The target was a DUF4286 domain-containing protein from Flavobacteriales.

Target sequence: MIYYNVTINIDQTVEQTWLSWMQNKHIAEVLATGLFQQARMVKIKTDQADGSTSYAVQYTADSMDDLDQYYREHAPRLREEGLQLFGDKMLAFRTELEHISDHYPQK

Starting nanobody, numbered sequentially along the chain: EVQLVESGGGLVQAGESLRLSCAASGSSLSILAAGWYRQPPGKQREGVAAIDNQGYTNYAESVKGRFAISKANAKNTVYLQMNSLRPEDTAVYYCKVAIGIDFYWGQGTQVTVSS

The two are predicted to dock like this:
């Protein structure tokens, strides 16, 4: 199981518009490819001197093969959507995480 | 502590080229994303170019075809190649980089293009 983690720093002047677009349209479009089981969006709670805010969206893929298919067949189009709307107000990077283990409190 | 050093600015004639550099020190981690921004005299700061860790780039419409952003991971340095410079490109240029989960700004470097 692979987590495709996209970290986005977004300018405060477009943050609310970007959040609405992410939650109501873009994440659903990524999931509609059928290559991810779910997505989790979180706010990264660090102070930025310029008033910008960082978020992460973590998409769960079954394998690197599915993620590679996303890169080949969908990523250029879906990245271009965000760039056209927010390009000069958004800076992002992408990390690929391999699931190792989950741990729970013992009773 | 992460430190960014911008260099390569200066005074040039219209039509000439400059190459800006933004070098990161104080971390063993690579730059994951970078952008160049500029503030023209009397105006708000605006985005010029950006690059992510997978090599995807984007540019402001006013600089497409003239400017190129690149990244040298071995040197932890980001570049902006500025060709066919125009007087309207006159601005203070800033780099912004992602290292780890944090984002850092450079101090700015002046570019002045005379006619």
């Amino acid at each position: 199981m692979i987590y495709y983690n996209v970290t986005i720093n977004i300018d405060q002047t477009v943050e609310q518009t970007w959040l609405s677009w992410m939650q109501n349209k873009h994440i659903a479009e990524v999931l509609a490819t059928g290559l991810f089981q779910q997505a989790r969006m979180v706010k990264i709670k660090t102070d930025q001197a310029d008033g910008s805010t960082s978020y992460a969206v973590q998409y769960t893929a079954d394998s690197m093969d599915d993620l590679d298919q996303y890169y080949r067949e969908h990523a250029p189009r879906l990245r271009e959507e965000g760039l056209q709307l927010f390009g000069d107000k958004m800076l992002a990077f992408r990390t690929e995480l391999e699931h190792i283990s989950d741990h729970y409190p013992q009773k | 502590e992460v430190q960014l050093v911008e260099s390569g600015g200066g005074l040039v004639q219209a039509g000439e080229s400059l190459r800006l550099s933004c070098a990161a020190s104080g971390s063993s981690l690579s730059i994951l994303a970078a952008g160049w921004y500029r503030q023209p005299p009397g105006k708000q700061r605006e985005g010029v170019a950006a690059i992510d860790n997978q090599g995807y780039t984007n540019y402001a419409e006013s600089v497409k075809g003239r400017f190129a952003i690149s990244k040298a991971n071995a040197k932890n340095t980001v570049y902006l190649q500025m060709n066919s410079l125009r007087p309207e490109d006159t601005a203070v240029y800033y780099c912004k980089v992602a290292i780890g989960i944090d984002f850092y700004w450079g101090q700015g470097t002046q570019v002045t293009v005379s006619s």

All structures were computed, and each change in binding reflects how a structure prediction model scored that variant's interface, not a measurement.

The first design, A50L+G100Y, was a poorer predicted binder than the starting nanobody, which served as the reference. In CDR2, the binder's A50 had only grazed the target's L91, and leucine reached L83, G87 and M90 as well without settling against any of them. In CDR3, tyrosine at 100 was as marginal to the target's F93 as glycine had been. Bulk was added without a firm contact, though neither substitution could be blamed individually.

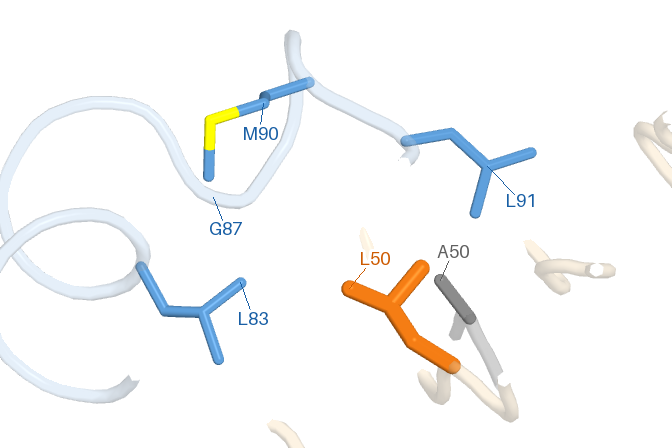
A50L is shown beside target L83, G87, M90 and L91, with the old side chain gray, the new one orange and target residues blue. These views use one predicted model apiece and draw its polar contacts as dashes; the text goes by what most predictions agree on, which may be fewer bonds.

With K96Y+I101T, both in CDR3, predicted affinity decreased. The binder's K96 had hydrogen-bonded to the target's N9, lain against L91 and formed a salt bridge with D50. Tyrosine kept the N9 and L91 contacts but had no charge to offer D50. Threonine at 101 gave up isoleucine's faint touch on the target's I44 and T46. The missing salt bridge was a plausible cause, but the pair did not isolate it.

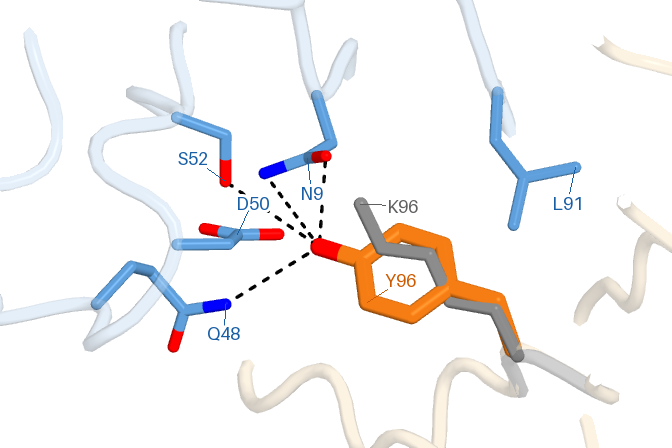
K96Y is shown with target N9, Q48, D50, S52 and L91.

F103Y alone left predicted affinity about the same. The binder's F103, in CDR3, had rested against the target's N9, L91 and F93. Tyrosine traded F93 for Q48, and the binder's backbone at 101 and 103 hydrogen-bonded to that glutamine. The exchange appeared to be even, and the reference was unchanged.

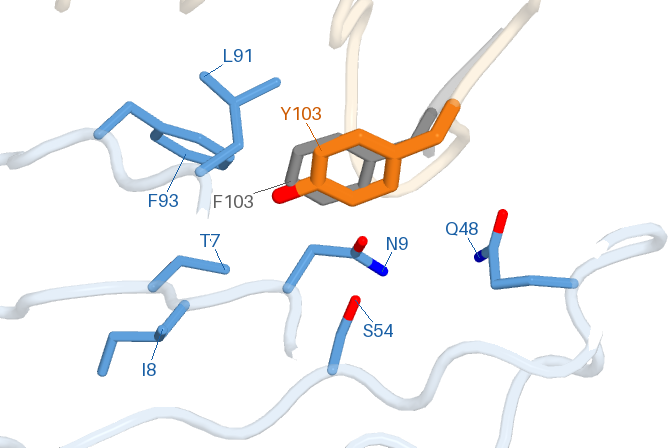
F103Y is shown with target T7, I8, N9, Q48, S54, L91 and F93.

N53G+F103L was far inferior by the score. The binder's N53, in CDR2, had hydrogen-bonded to the backbone of the target's R94, whereas glycine made no lasting contact. Leucine at 103 only skimmed the target's Q48, S54 and F93. The nanobody shifted, its A33 leaving the target's L91 and its Q54 no longer lying against R94. Either substitution, or both, could have loosened it.

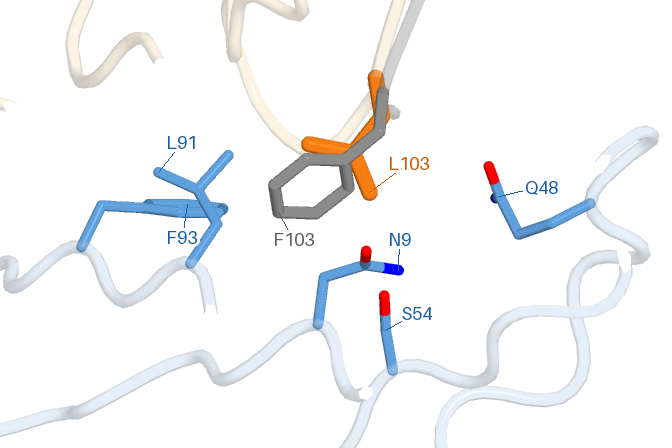
F103L is shown with target N9, Q48, S54, L91 and F93.

The design Q54M+I101V scored about level with the reference and was not kept. In CDR2, the binder's Q54 had hydrogen-bonded to the target's Y71 and R79 while resting on R94. Methionine lost those bonds but lay against Y71 and R94, which suggested that nonpolar contact could stand in for them. Valine at 101 remained peripheral, just brushing the target's F93.

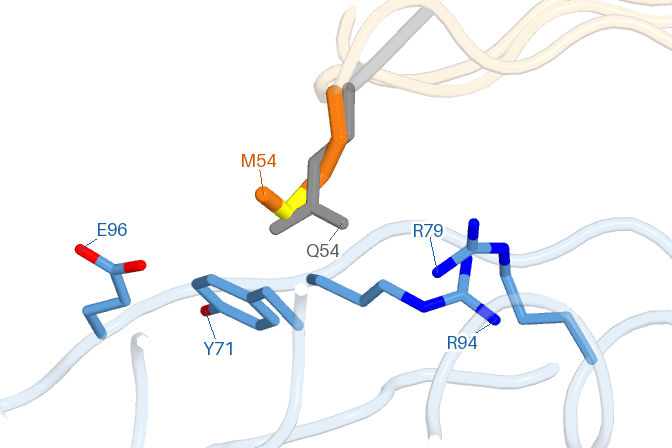
Q54M is shown with target Y71, R79, R94 and E96.

L32Y+F103Y made a poorer predicted binder. Tyrosine at 32, in CDR1, met the target's F93 as leucine had. The binder's Y103 again contacted N9, Q48 and L91, this time without its backbone hydrogen bond. Since F103Y alone had been neutral, suspicion fell on L32Y or the combination, although the contacts at 32 showed no obvious fault.

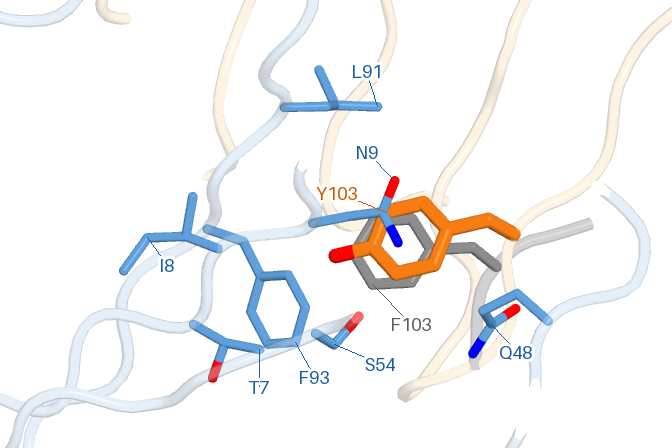
F103Y is shown in this paired design with target T7, I8, N9, Q48, S54, L91 and F93.

Predicted affinity also decreased with K96N. The short, neutral asparagine lost lysine's bonds to the target's N9 and D50 and scarcely reached L91. A new hydrogen bond from the binder's Y37 to the backbone of the target's M90 did not compensate. Together with the tyrosine variant, this suggested that position 96 needed both length and positive charge.

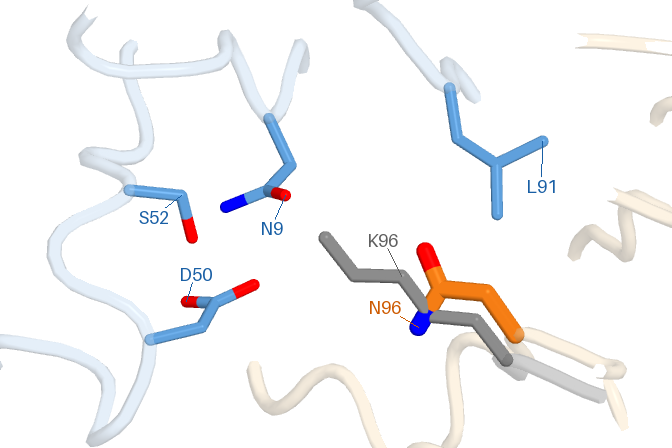
K96N is shown with target N9, D50, S52 and L91.

N53R caused a large decrease in predicted affinity. Arginine hovered near the target's R94, T95 and E96 without reproducing asparagine's hydrogen bond to the backbone. The neighboring binder residue, Q54, lost its bond to Y71 and its seat on R94, while the binder's F103 picked up T7. As with glycine, losing the bond from 53 seemed to unsettle the adjacent part of CDR2.

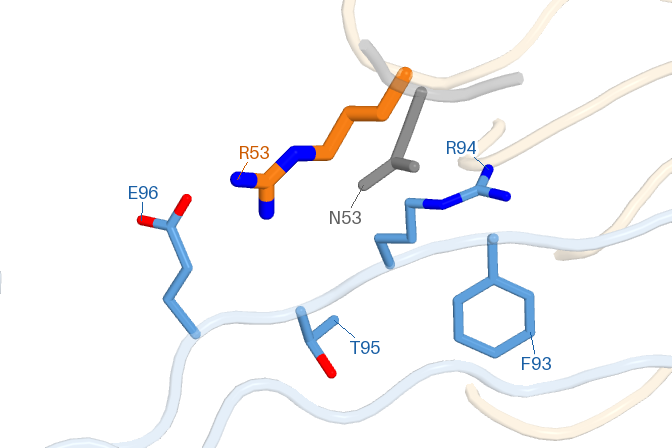
N53R is shown with target F93, R94, T95 and E96.

Q54R was neither superior nor inferior by the score, so the reference stood. Arginine lay along the target's Y71 and R94 and formed a salt bridge with E96, in place of glutamine's hydrogen bonds to Y71 and R79. Position 54 evidently tolerated quite different side chains, and a new charge pair was no guarantee of a gain.

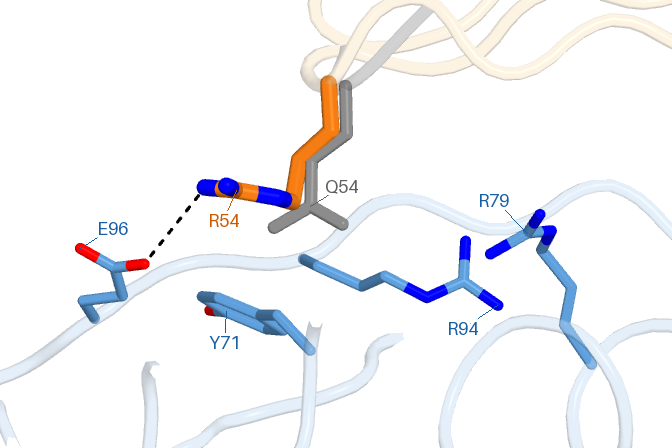
Q54R is shown with target Y71, R79, R94 and E96.

The CDR3 pair I101R+D102S was inferior by the score. The binder's I101 had been loosely adjacent to the target's I44 and T46, and its D102 to T46 and Q48. Both replacements made only glancing contact with Q48. Such faint contacts did little to explain the decrease.

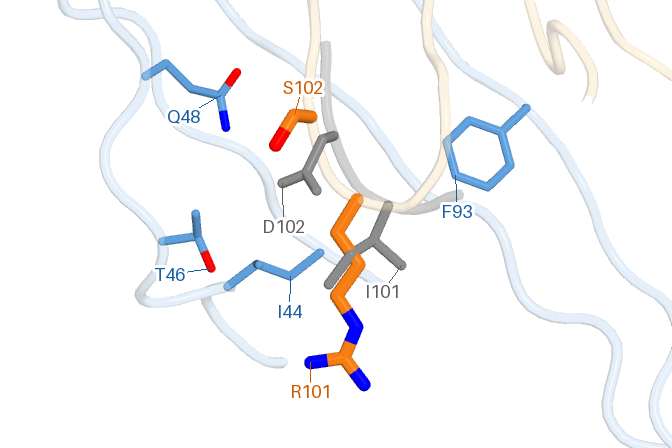
I101R and D102S are shown with target I44, T46, Q48 and F93.

D52A gave a much poorer predicted binder. The binder's D52, in CDR2, had formed a salt bridge with the target's R94. Alanine, small and uncharged, hardly reached A92 or R94, and the binder's Q54 also lost its hydrogen bond to R79. The aspartate probably both matched the arginine's charge and helped position the loop.

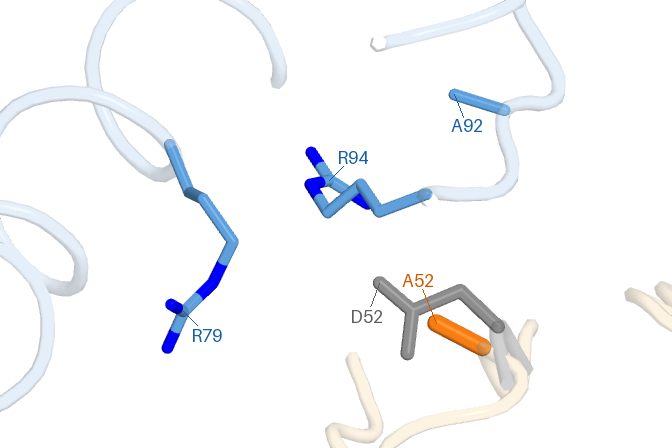
D52A is shown with target R79, A92 and R94.

With F103S, predicted affinity decreased. Serine hydrogen-bonded to the target's Q48 through both side chain and backbone, but abandoned the surface of N9, L91 and F93 that phenylalanine had covered. The binder's A33 also came away from L91. Polar bonds apparently could not replace an aromatic ring here, a reading consistent with the tyrosine and leucine variants.

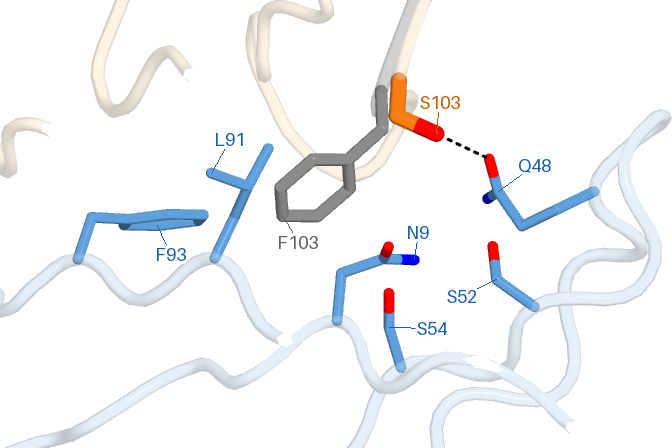
F103S is shown with target N9, Q48, S52, S54, L91 and F93.

By the score, D52M was far inferior to the reference. Methionine settled against the target's A92 but could form no salt bridge with R94, and the binder's Q54 lost its close contact with that arginine. A larger nonpolar side chain thus fared as alanine had, strengthening the inference that the negative charge mattered.

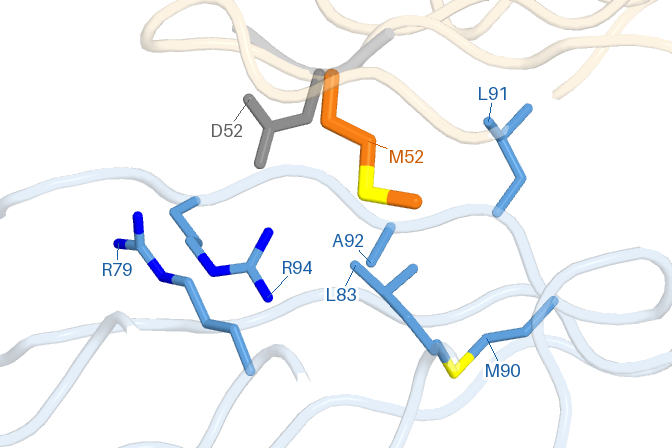
D52M is shown with target R79, L83, M90, L91, A92 and R94.

Q54F+F103Y was a better predicted binder and became the reference. Phenylalanine at 54 gave up glutamine's hydrogen bonds and spread across the target's Y71, R94 and E96, while the binder's Y56 gained contact with R94. The binder's Y103 lay against N9, Q48 and L91, with a backbone hydrogen bond to Q48. Because F103Y alone had been neutral, the gain probably came from Q54F or the pairing. A flat ring may have covered the target's tyrosine and arginine better than flexible methionine or arginine did.

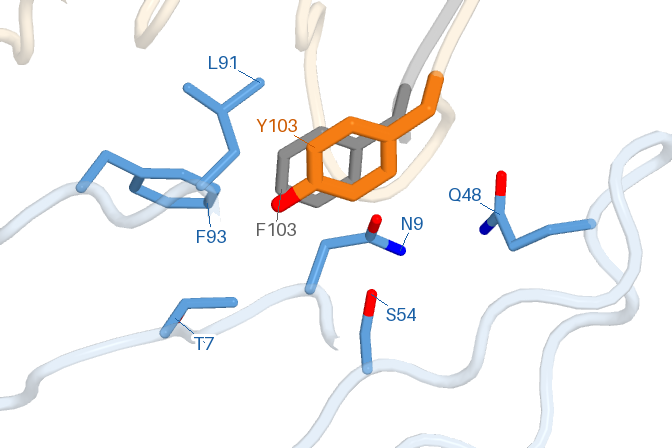
F103Y, made together with Q54F, is shown with target T7, N9, Q48, S54, L91 and F93.

Adding D102I increased predicted affinity, and this design became the reference in turn. Aspartate had been only weakly in touch with the target's T46 and Q48, whereas isoleucine sat firmly against T46. The binder's I101 now met T46 too, and its Y103 hydrogen-bonded to the backbone of L91. A branched nonpolar side chain seemed to suit the threonine's methyl group and draw CDR3 toward this target loop.

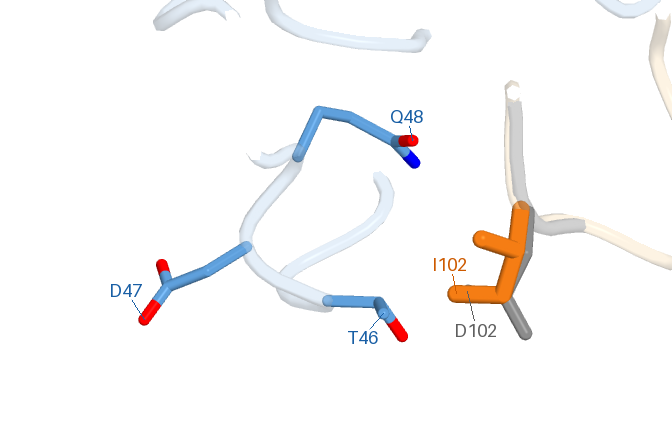
D102I is shown with target T46, D47 and Q48.

A98G, in CDR3, was superior by the score and was carried forward with the earlier substitutions. Alanine had touched the target's F93, but glycine had no stable contact. The binder's A33 also left the target's L91, and its Y103 lost the bond to that residue's backbone. These losses did not explain the gain; glycine may have let the loop adopt a more comfortable shape.

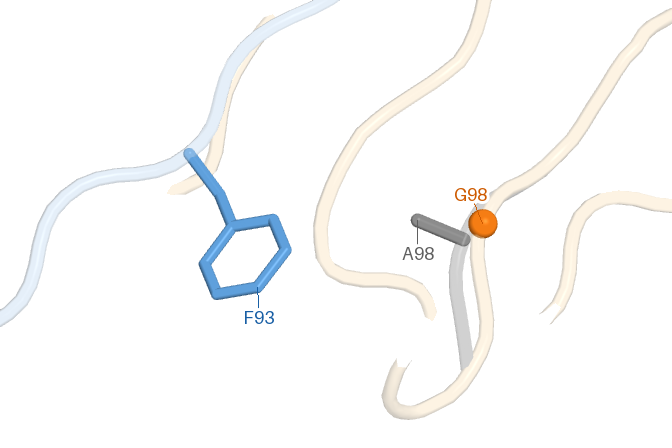
A98G is shown with target F93.

Predicted affinity decreased sharply with G35V+I101E. Valine at 35, in CDR1, pressed on the target's L91, which glycine had only approached. Glutamate at 101 kept the backbone bond to the target's Q48, contacted I44 and hydrogen-bonded to T46, where isoleucine had made nonpolar contact. The binder's Y37 and G47 gained hydrogen bonds to the target's D88, while its Y103 no longer rested on Q48. The added contacts made the size of the decrease hard to explain, and neither substitution was tested alone.

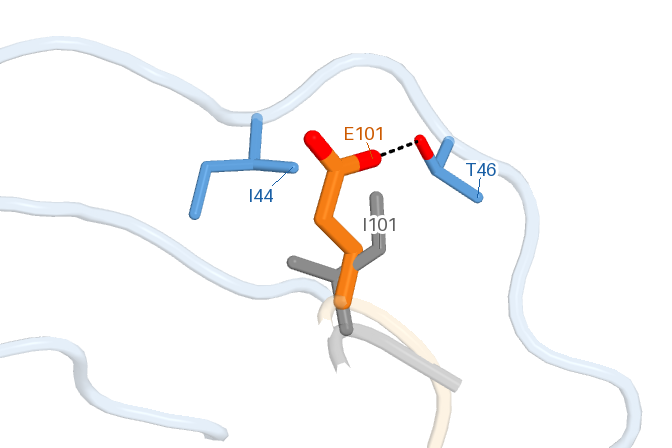
I101E is shown with target I44 and T46.

N53L was a far poorer predicted binder than the reference. There, the binder's N53 lay against the target's F93 and R94 as well as bonding to the R94 backbone. Leucine, similar in size but without an amide, only skirted F93, R94 and T95. Glycine, arginine and leucine had all lost the hydrogen bond, making it the likeliest common cause.

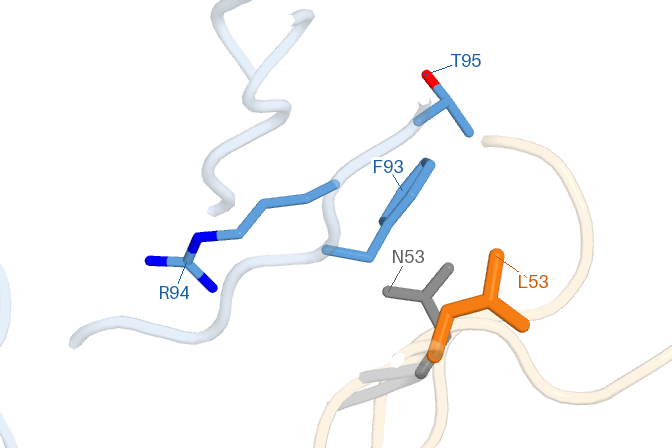
N53L is shown with target F93, R94 and T95.

The CDR1 substitution A34I was inferior by the score. Isoleucine remained as marginal to the target's L91 as alanine had been, but CDR3 contacts were redistributed. The binder's I99, G100 and I101 newly engaged the target's F93, S54 and I44, respectively. Meanwhile, close contact was lost between binder K96 and target L91, binder I101 and target T46, and binder Y103 and target Q48. The extra bulk probably acted indirectly, by nudging CDR3.

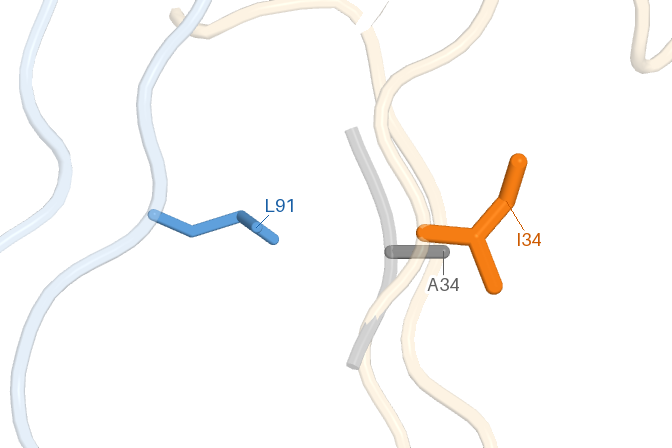
A34I is shown with target L91.

The best design overall carried Q54F+A98G+D102I+F103Y. It was a far better predicted binder than the starting nanobody, and its interface was modelled with confidence.

Final sequence: EVQLVESGGGLVQAGESLRLSCAASGSSLSILAAGWYRQPPGKQREGVAAIDNFGYTNYAESVKGRFAISKANAKNTVYLQMNSLRPEDTAVYYCKVGIGIIYYWGQGTQVTVSS

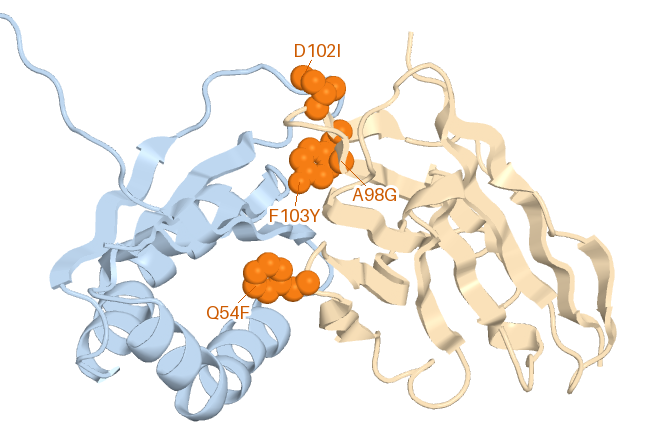
The final complex is shown with the target pale blue, the binder pale orange and side chains that differ from the start as orange spheres.

The predictions favored a binder that held the target's strand from L91 to E96 with both CDR2 and CDR3. In CDR2, they called for aspartate at 52 to pair with the target's R94, asparagine at 53 to bond to its backbone, and phenylalanine at 54, the most tolerant of these positions, to cover Y71, R94 and E96. In CDR3, they favored lysine at 96 for the target's D50 and N9, and an aromatic ring at 103 over N9 and L91. They also preferred glycine at 98 and isoleucines at 101 and 102, although only I101 kept a firm contact with the target's T46 in the final model. Around this core, the binder's L32 met the target's F93, Y56 met R79 and R94, N58 met L83, and framework W105 bonded to D50.

The predictions argued most strongly against replacing the binder's D52 or N53, and also against removing the charge at 96 or the ring at 103. Extra bulk at binder positions 32, 34, 35, 50 or 100, or a charge at 101, appeared only in poorer predicted binders, though mostly alongside another substitution. New contacts were not favored for their own sake: the computed gains all came with the salt bridges to the target's R94 and D50 and the hydrogen bond to the R94 backbone left in place.